# Fitting a minibinder to a helical surface of U3 small nucleolar RNA-associated protein 6

How can a small protein cover a helical surface on which oily side chains lie beside polar and charged ones? Burying hydrocarbon is generally favorable, but the shapes must match, and any polar group stripped of water needs a new partner.

The target here is a U3 small nucleolar RNA-associated protein 6 N-terminal domain-containing protein from Cryptophyceae, and the binder is a helical minibinder of 74 residues.

Target sequence: MADAVQVLIEEMVPELQELGEHKLLTKEEIRTIVKRRTDFEYRLRKRAAEKNDFMKYIEYEDALDKLLCARKNKLAKKIKFRDSKFASIKNIHFIYERCLRKFKQDIGLWLEWIAFAKSQKSTKMLSKILARALQVM

Starting binder: SSDNIEYLARLLEENGGDSSAAYEEAEERKDRDGKPPFSKAFILLFAIFLEFLEDAEAPERAEAMEILRAVLRD

Predicted structure:
Amino acid sequence: MADAVQVLIEEMVPELQELGEHKLLTKEEIRTIVKRRTDFEYRLRKRAAEKNDFMKYIEYEDALDKLLCARKNKLAKKIKFRDSKFASIKNIHFIYERCLRKFKQDIGLWLEWIAFAKSQKSTKMLSKILARALQVM
Amino acid sequence: SSDNIEYLARLLEENGGDSSAAYEEAEERKDRDGKPPFSKAFILLFAIFLEFLEDAEAPERAEAMEILRAVLRD
């Protein structure tokens, strides 16, 4: 049986392959991303996982999103992807959710997630984050 | 309950939207007003939620209000 981390990583591969086909990522970069995401995911699943483990993962995904957006903007042709946003954005939401399940009373983290959701103009996600924060706090 | 929503909204309005000032006043008068202690973090998040509600579309606003009413029922 594949473990939960391997299943999660395998679900990310189709987008990475699409990015490679459009020359936004090299094959070597894709291998590095898969390795880094796998390492991060195993760290988050440890009982002793710390807040900083989640923050480092978010930082990595944020940097990846910025790199991909910059490369996309330099292309001469418009490229149509399945989603308007790279999967890194969805992954950042998922990392925040898991972090705040563990560190429920950290108002600073709630505010960071709210700010991120505002920056992405995701109104439905923002309402869900706010509601969850009020329920927990 | 709906009276907690109105209470907190009025408290914020009277303090110019300043959640820190609203918190200090709420703590001062909670016994006189028969109100539970609302944490500083909660009042801050409530203020942010109100700002979101002002900007939201009608379906999202209605859903958010239902959730807010449930949270403040206790």
């Amino acid at each position: 049986m594949a473990d939960a981390v391997q299943v999660l990583i395998e679900e990310m591969v189709p987008e990475l392959q699409e990015l490679g086909e459009h020359k936004l990522l090299t094959k070597e970069e894709i291998r590095t991303i898969v390795k880094r995401r796998t390492d991060f995911e195993y760290r988050l699943r440890k009982r002793a996982a710390e807040k900083n483990d989640f923050m480092k993962y978010i930082e990595y995904e944020d940097a990846l999103d910025k790199l991909l957006c910059a490369r996309k903007n330099k292309l001469a042709k418009k490229i149509k992807f399945r989603d308007s946003k790279f999967a890194s954005i969805k992954n950042i939401h998922f990392i925040y959710e898991r972090c705040l399940r563990k560190f429920k009373q950290d108002i600073g983290l709630w505010l960071e997630w709210i700010a991120f959701a505002k920056s992405q103009k995701s109104t439905k996600m923002l309402s869900k984050i706010l509601a969850r924060a009020l329920q927990v706090m | 309950s709906s009276d907690n929503i109105e209470y907190l909204a009025r408290l914020l309005e009277e303090n110019g939207g300043d959640s820190s000032a609203a918190y200090e006043e709420a703590e001062e008068r909670k016994d006189r007003d028969g109100k539970p202690p609302f944490s500083k973090a909660f009042i801050l998040l409530f203020a942010i939620f109100l700002e979101f509600l002002e900007d939201a579309e009608a379906p999202e606003r209605a859903e958010a209000m239902e959730i807010l009413r449930a949270v403040l029922r206790d």

All structures and shifts in binding described here are computed, not measured. Each variant carries one mutation in the binder and is compared with the parent sequence, meaning the best design so far.

## Along binder helix 3

In the starting design, the binder's Phe42 rests against target Leu134. Is predicted binding enhanced in the F42L variant?

Prediction: No, it is greatly diminished, and Phe42 stays. The variant cannot be placed on the target with confidence, so its contacts offer no explanation. Leucine is also hydrophobic, but it may be a poor substitute for a broad, flat ring.

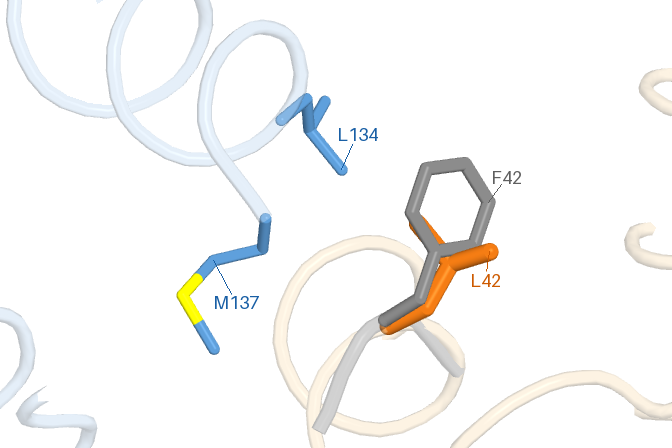
F42L near target Leu134 and Met137, with the old side chain in gray, the new one in orange and target residues in blue. Throughout, dashed lines are the polar contacts of just the one model drawn; the text goes by what most predictions agree on, which may be fewer bonds.

The binder's Phe52 lies against target Thr123, Leu126, Ser127 and Leu130. Suppose F52S is introduced. What happens to modelled binding?

Prediction: Binding decreases, and the mutation is dropped. Ser52 only grazes Leu126 and Leu130, and is probably too short to cover the patch that the ring occupies.

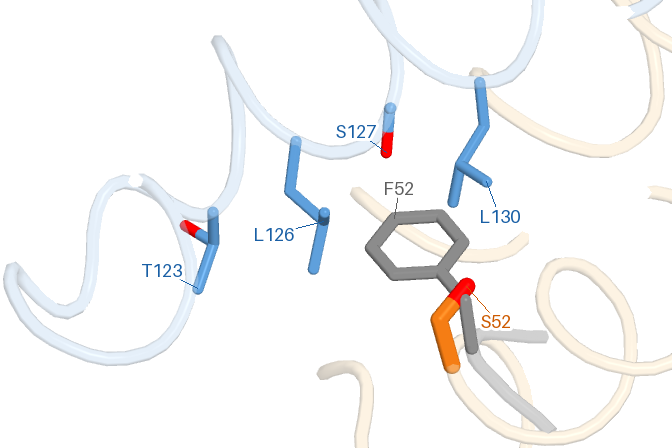
F52S with target Thr123, Leu126, Ser127 and Leu130.

Toward the other end of the helix, the binder's Ala41 touches target Ile107. Following A41N, how does the binder compare with the parent sequence?

Prediction: It is expected to bind better, and A41N becomes part of the parent sequence. Asn41 keeps the contact with Ile107 and also reaches Met137, in a target loop. That extra reach may account for the gain.

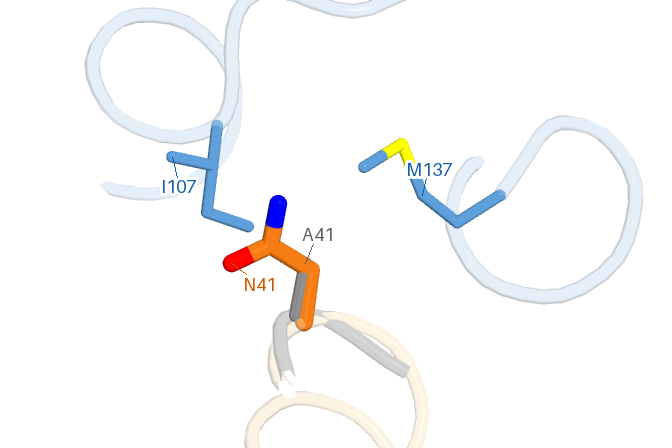
A41N with target Ile107 and Met137.

With Asn41 in place, the binder's Phe42 still meets target Leu134. True or false: in this background, the F42L variant is predicted to bind less tightly than the parent sequence.

Prediction: True, it binds less tightly, and Phe42 is retained. Leu42 makes only glancing contact with Leu134, which suggests that the smaller side chain cannot fill the ring's place.

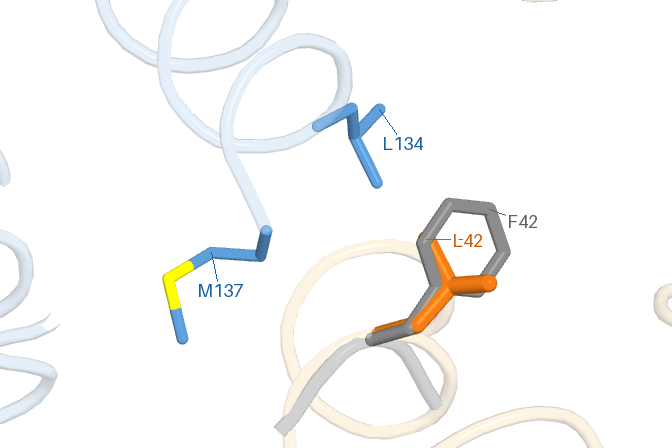
F42L in the Asn41 background, with target Leu134 and Met137.

F42W puts a larger ring where the binder's Phe42 touches target Leu134. If this mutation were made, would computed binding suffer?

Prediction: No, it would hold about steady, and the parent sequence is unchanged. Trp42 lies against Leu134 and Met137 and forms a hydrogen bond to the Leu134 backbone. Meanwhile, the binder's Val71 loses its contact with Leu134, so the gains and the loss may cancel.

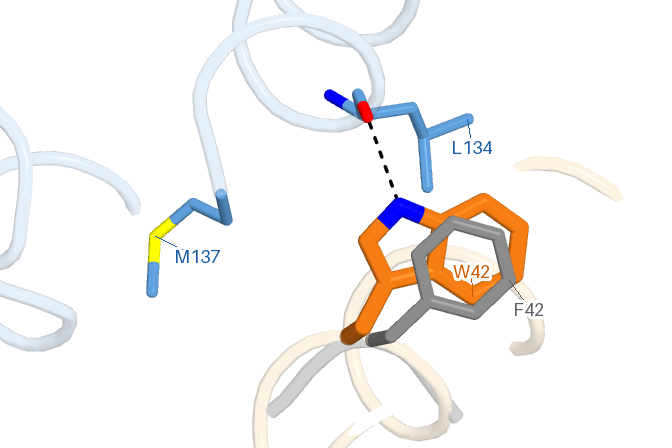
F42W with target Leu134 and Met137.

## Acidic side chains near target Lys118 and Thr123

Glu51, on binder helix 3, only brushes target Lys118. Does the E51D variant show enhanced binding in the model?

Prediction: No, binding is essentially unaltered, and Glu51 stays. Aspartate keeps the charge on a shorter side chain and makes no persistent contact with the target. There is probably little to lose from so marginal an interaction.

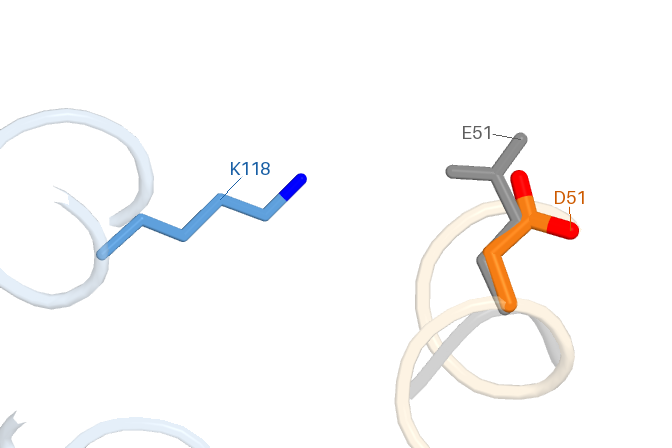
E51D with target Lys118.

Glu60, on binder helix 4, sits against target Thr123. What happens to predicted binding when E60L removes its charge?

Prediction: Binding stays about where it is, and the mutation is not carried forward. Leu60 also sits against Thr123, suggesting that this contact does not depend on a carboxylate and gains little from a more oily side chain.

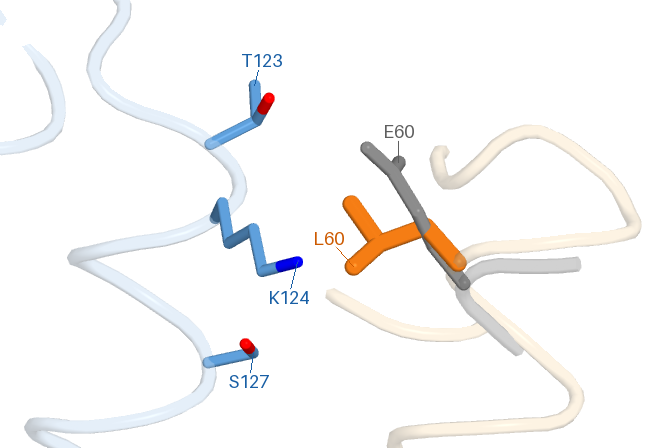
E60L with target Thr123, Lys124 and Ser127.

## Around target Leu134 and Ile107

F42I exchanges the binder's ring beside target Leu134 for a branched aliphatic side chain. How does this variant compare with the parent sequence?

Prediction: It is expected to bind far worse and is discarded. Ile42 touches target Met137 instead of Leu134. Isoleucine branches close to the backbone, a shape that may keep it from reaching the surface that phenylalanine covers.

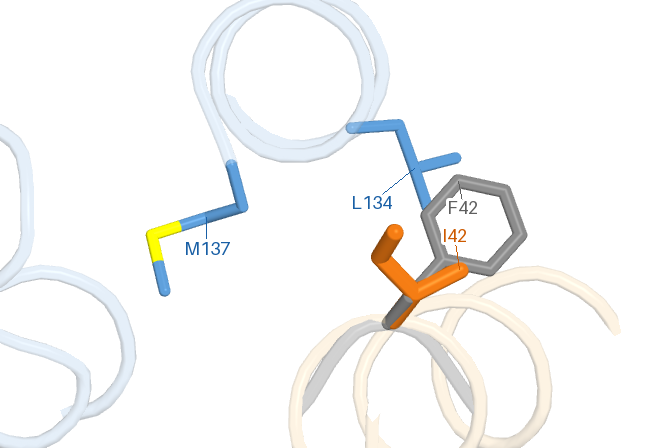
F42I with target Leu134 and Met137.

Phe49, on binder helix 3, spans target Leu130 and Leu134. True or false: the F49I variant has weaker computed binding than the parent sequence.

Prediction: True, and by a large margin, so Phe49 remains. No reliable arrangement of the complex emerges, leaving the new contacts unknown. One plausible reading is that bridging these leucines takes the length and breadth of a ring.

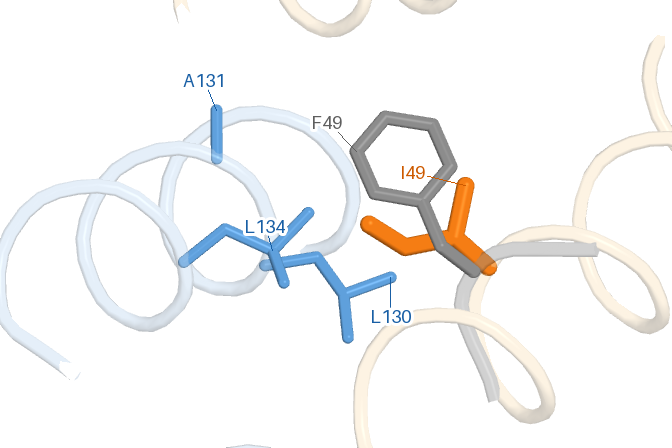
F49I with target Leu130, Ala131 and Leu134.

F42A cuts the binder's Phe42, which contacts target Leu134, back to a methyl group. Would modelled binding suffer?

Prediction: Yes, it would suffer, and the parent sequence stands. Ala42 scarcely reaches Leu134. The binder's Val71 picks up a contact with target Ala131, but this apparently does not make up for the missing ring.

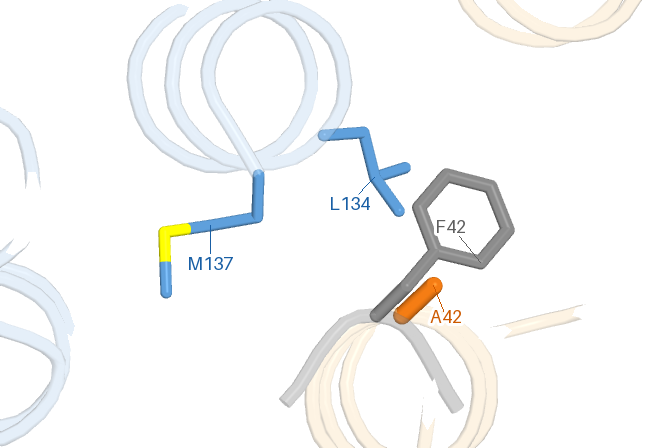
F42A with target Leu134 and Met137.

Leu68, on binder helix 4, makes only faint contact with target Leu134. Is predicted binding enhanced by L68I?

Prediction: No, it is essentially unaltered, and Leu68 is kept. Ile68 does settle more fully against Leu134, so the contacts alone do not explain the result. A closer fit at one spot need not improve the whole interface.

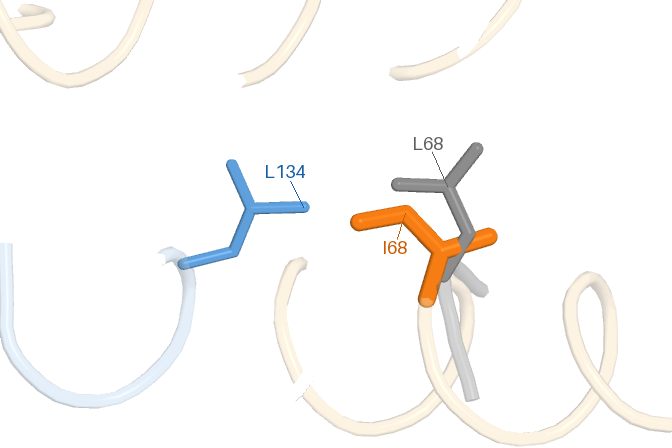
L68I with target Leu134.

The binder's Asn41 touches target Ile107 and Met137, both nonpolar. Suppose N41L is introduced. What happens to computed binding?

Prediction: Binding decreases sharply, and Asn41 stays. The model finds no dependable placement for this variant, so the cause is uncertain. Because leucine is close to asparagine in size, the position may favor a flat, polar amide over a bulkier hydrocarbon fork. Nonpolar neighbors do not guarantee that a nonpolar replacement will suit.

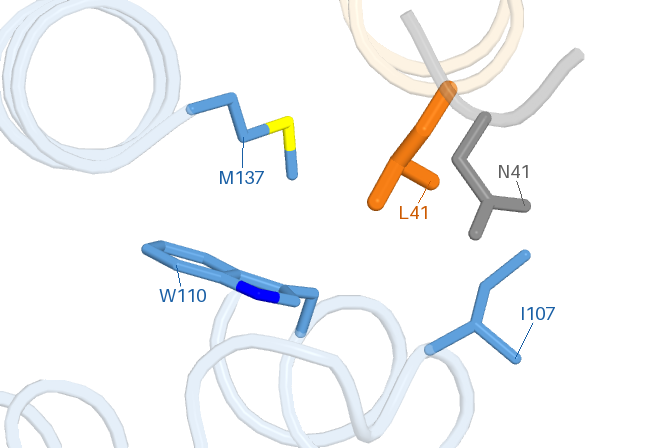
N41L with target Ile107, Trp110 and Met137.

## Around target Ser127

The binder's Phe52 covers target Thr123, Leu126, Ser127 and Leu130. Following F52H, how does the binder compare with the parent sequence?

Prediction: It is expected to bind better, and F52H joins A41N in the parent sequence. His52 covers the same residues and adds a hydrogen bond to Ser127. A polar ring seems well matched to this mixture of leucines and hydroxyl groups, whereas serine at position 52 offers polarity without the coverage.

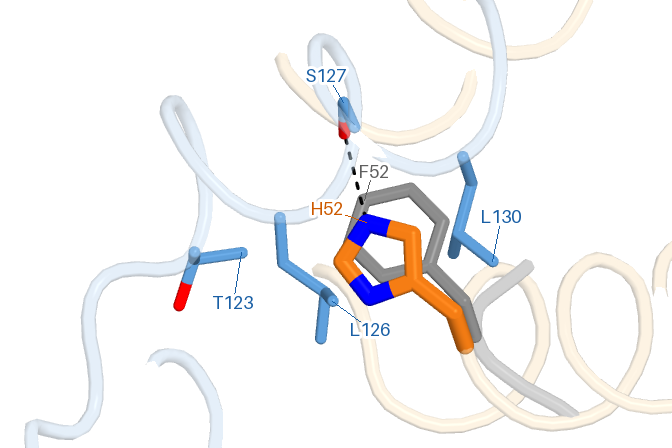
F52H with target Thr123, Leu126, Ser127 and Leu130.

Ala64, on binder helix 4, just skims target Ser127. True or false: the A64Y variant is predicted to bind less tightly than the parent sequence.

Prediction: True, it binds far less tightly, and Ala64 is retained. Tyr64 presses against target Ser127, Lys128 and Ala131, so lack of contact at this position does not explain the loss. Its bulk may instead disturb the way the helices sit together.

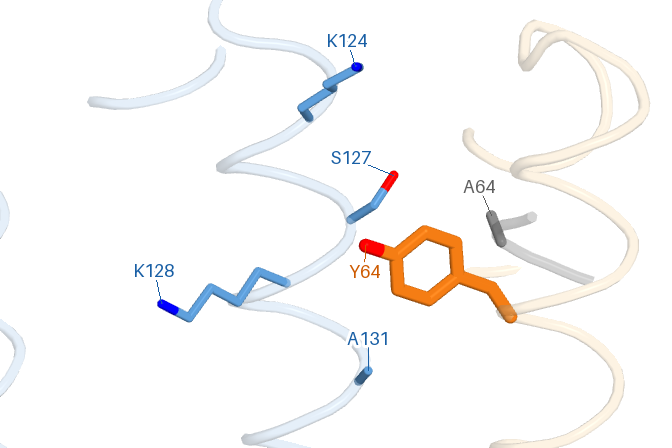
A64Y with target Lys124, Ser127, Lys128 and Ala131.

## Along the target helix from Lys124 to Gln135

Val71, on binder helix 4, leans on target Leu134 and Gln135. If V71A were made, would modelled binding suffer?

Prediction: No, it would improve, and V71A enters the parent sequence. Ala71 lies against Ala131 and Gln135 and makes a backbone hydrogen bond to Gln135. Elsewhere, the binder's Phe49 gains contact with target Ser127, and its Glu63 meets target Lys124 in a salt bridge. The smaller side chain may let helix 4 settle into a better position, with effects well beyond the mutated residue.

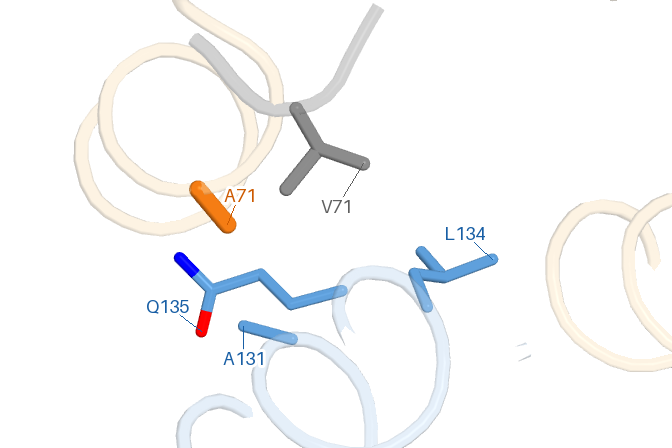
V71A with target Ala131, Leu134 and Gln135.

The binder's Glu63 now rests against target Lys124 and pairs with its positive charge. Is computed binding enhanced in the E63D variant?

Prediction: No, it is essentially unaltered, and Glu63 stays. The shorter Asp63 loses the salt bridge and has no lasting contact with the target. This suggests that the charge pair contributes little and is unlikely to be the main benefit of V71A.

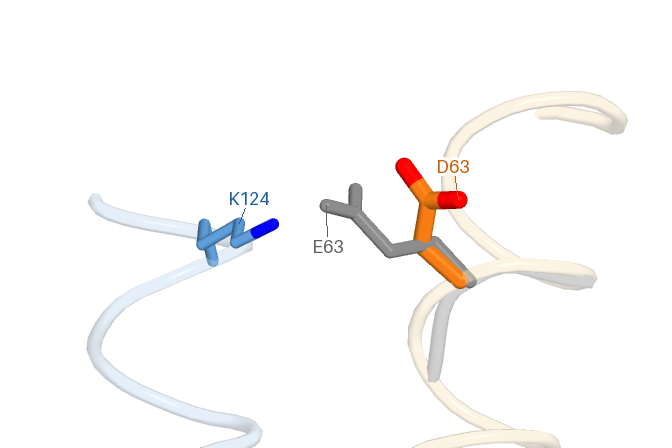
E63D with target Lys124.

In the parent sequence carrying A41N/F52H/V71A, the binder's Phe42 still rests on target Leu134. What happens to predicted binding if F42A is introduced here?

Prediction: Binding decreases, and Phe42 is kept. Ala42 only grazes Leu134 and Met137. The binder's Leu68 gains contact with target Ala131 and Leu134, but its Phe49 loses Ser127 and Ala131, and its Ala71 no longer rests against Gln135. The ring at position 42 may therefore help to seat both binder helices.

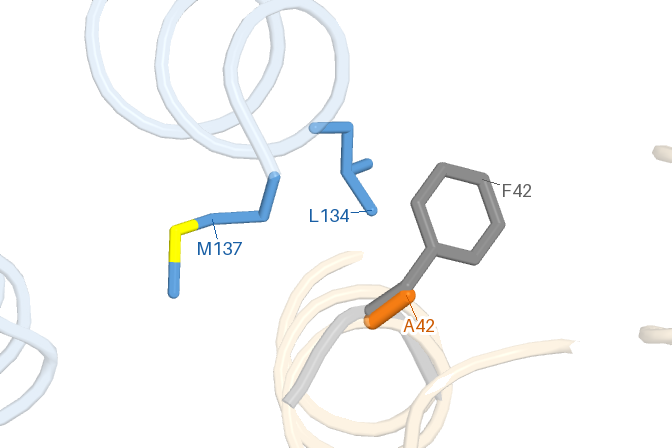
F42A in the A41N/F52H/V71A background, with target Leu134 and Met137.

## The interface as a whole

The best design overall is A41N/F52H/V71A. It is predicted to bind far better than the starting design, and its interface is modelled with confidence.

Final binder: SSDNIEYLARLLEENGGDSSAAYEEAEERKDRDGKPPFSKNFILLFAIFLEHLEDAEAPERAEAMEILRAALRD

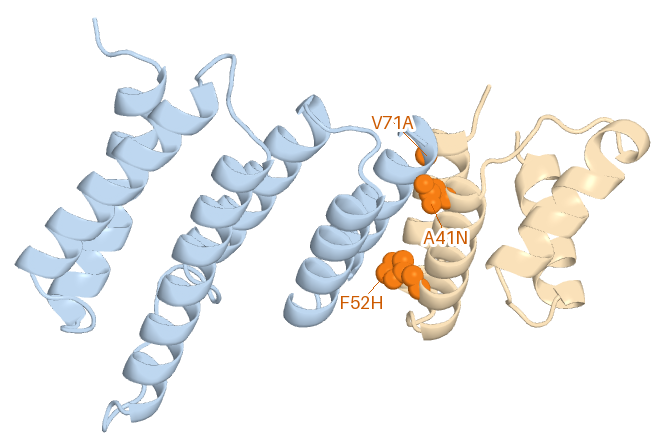
The whole final complex, with the target in pale blue, the binder in pale orange and the side chains that differ from the start as orange spheres.

The predictions favor a binder whose helix 3 covers the target's nonpolar surface at Ile107, Leu130, Leu134 and Met137. Binder position 42 calls for an aromatic ring against Leu134: phenylalanine and tryptophan fare about equally, while leucine, isoleucine and alanine fall short. Position 49 favors phenylalanine over isoleucine, the only alternative tried. The binder's Leu45, Phe46, Ile48 and Ile67 also touch the target in the final model, although their preferences are untested.

Polar side chains are favored where they preserve packing and add to the interface. Binder position 52 does best with histidine, which combines a ring with a hydrogen bond to target Ser127, and position 41 does best with asparagine, which reaches target Ile107 and Met137. On helix 4, the predictions favor small side chains at positions 64 and 71. The mutations tried at binder positions 51, 60, 63 and 68 make little computed difference.

For predicted binding, the changes to avoid are removing the rings at binder positions 42, 49 and 52, placing leucine at 41, and introducing a residue as bulky as tyrosine at 64.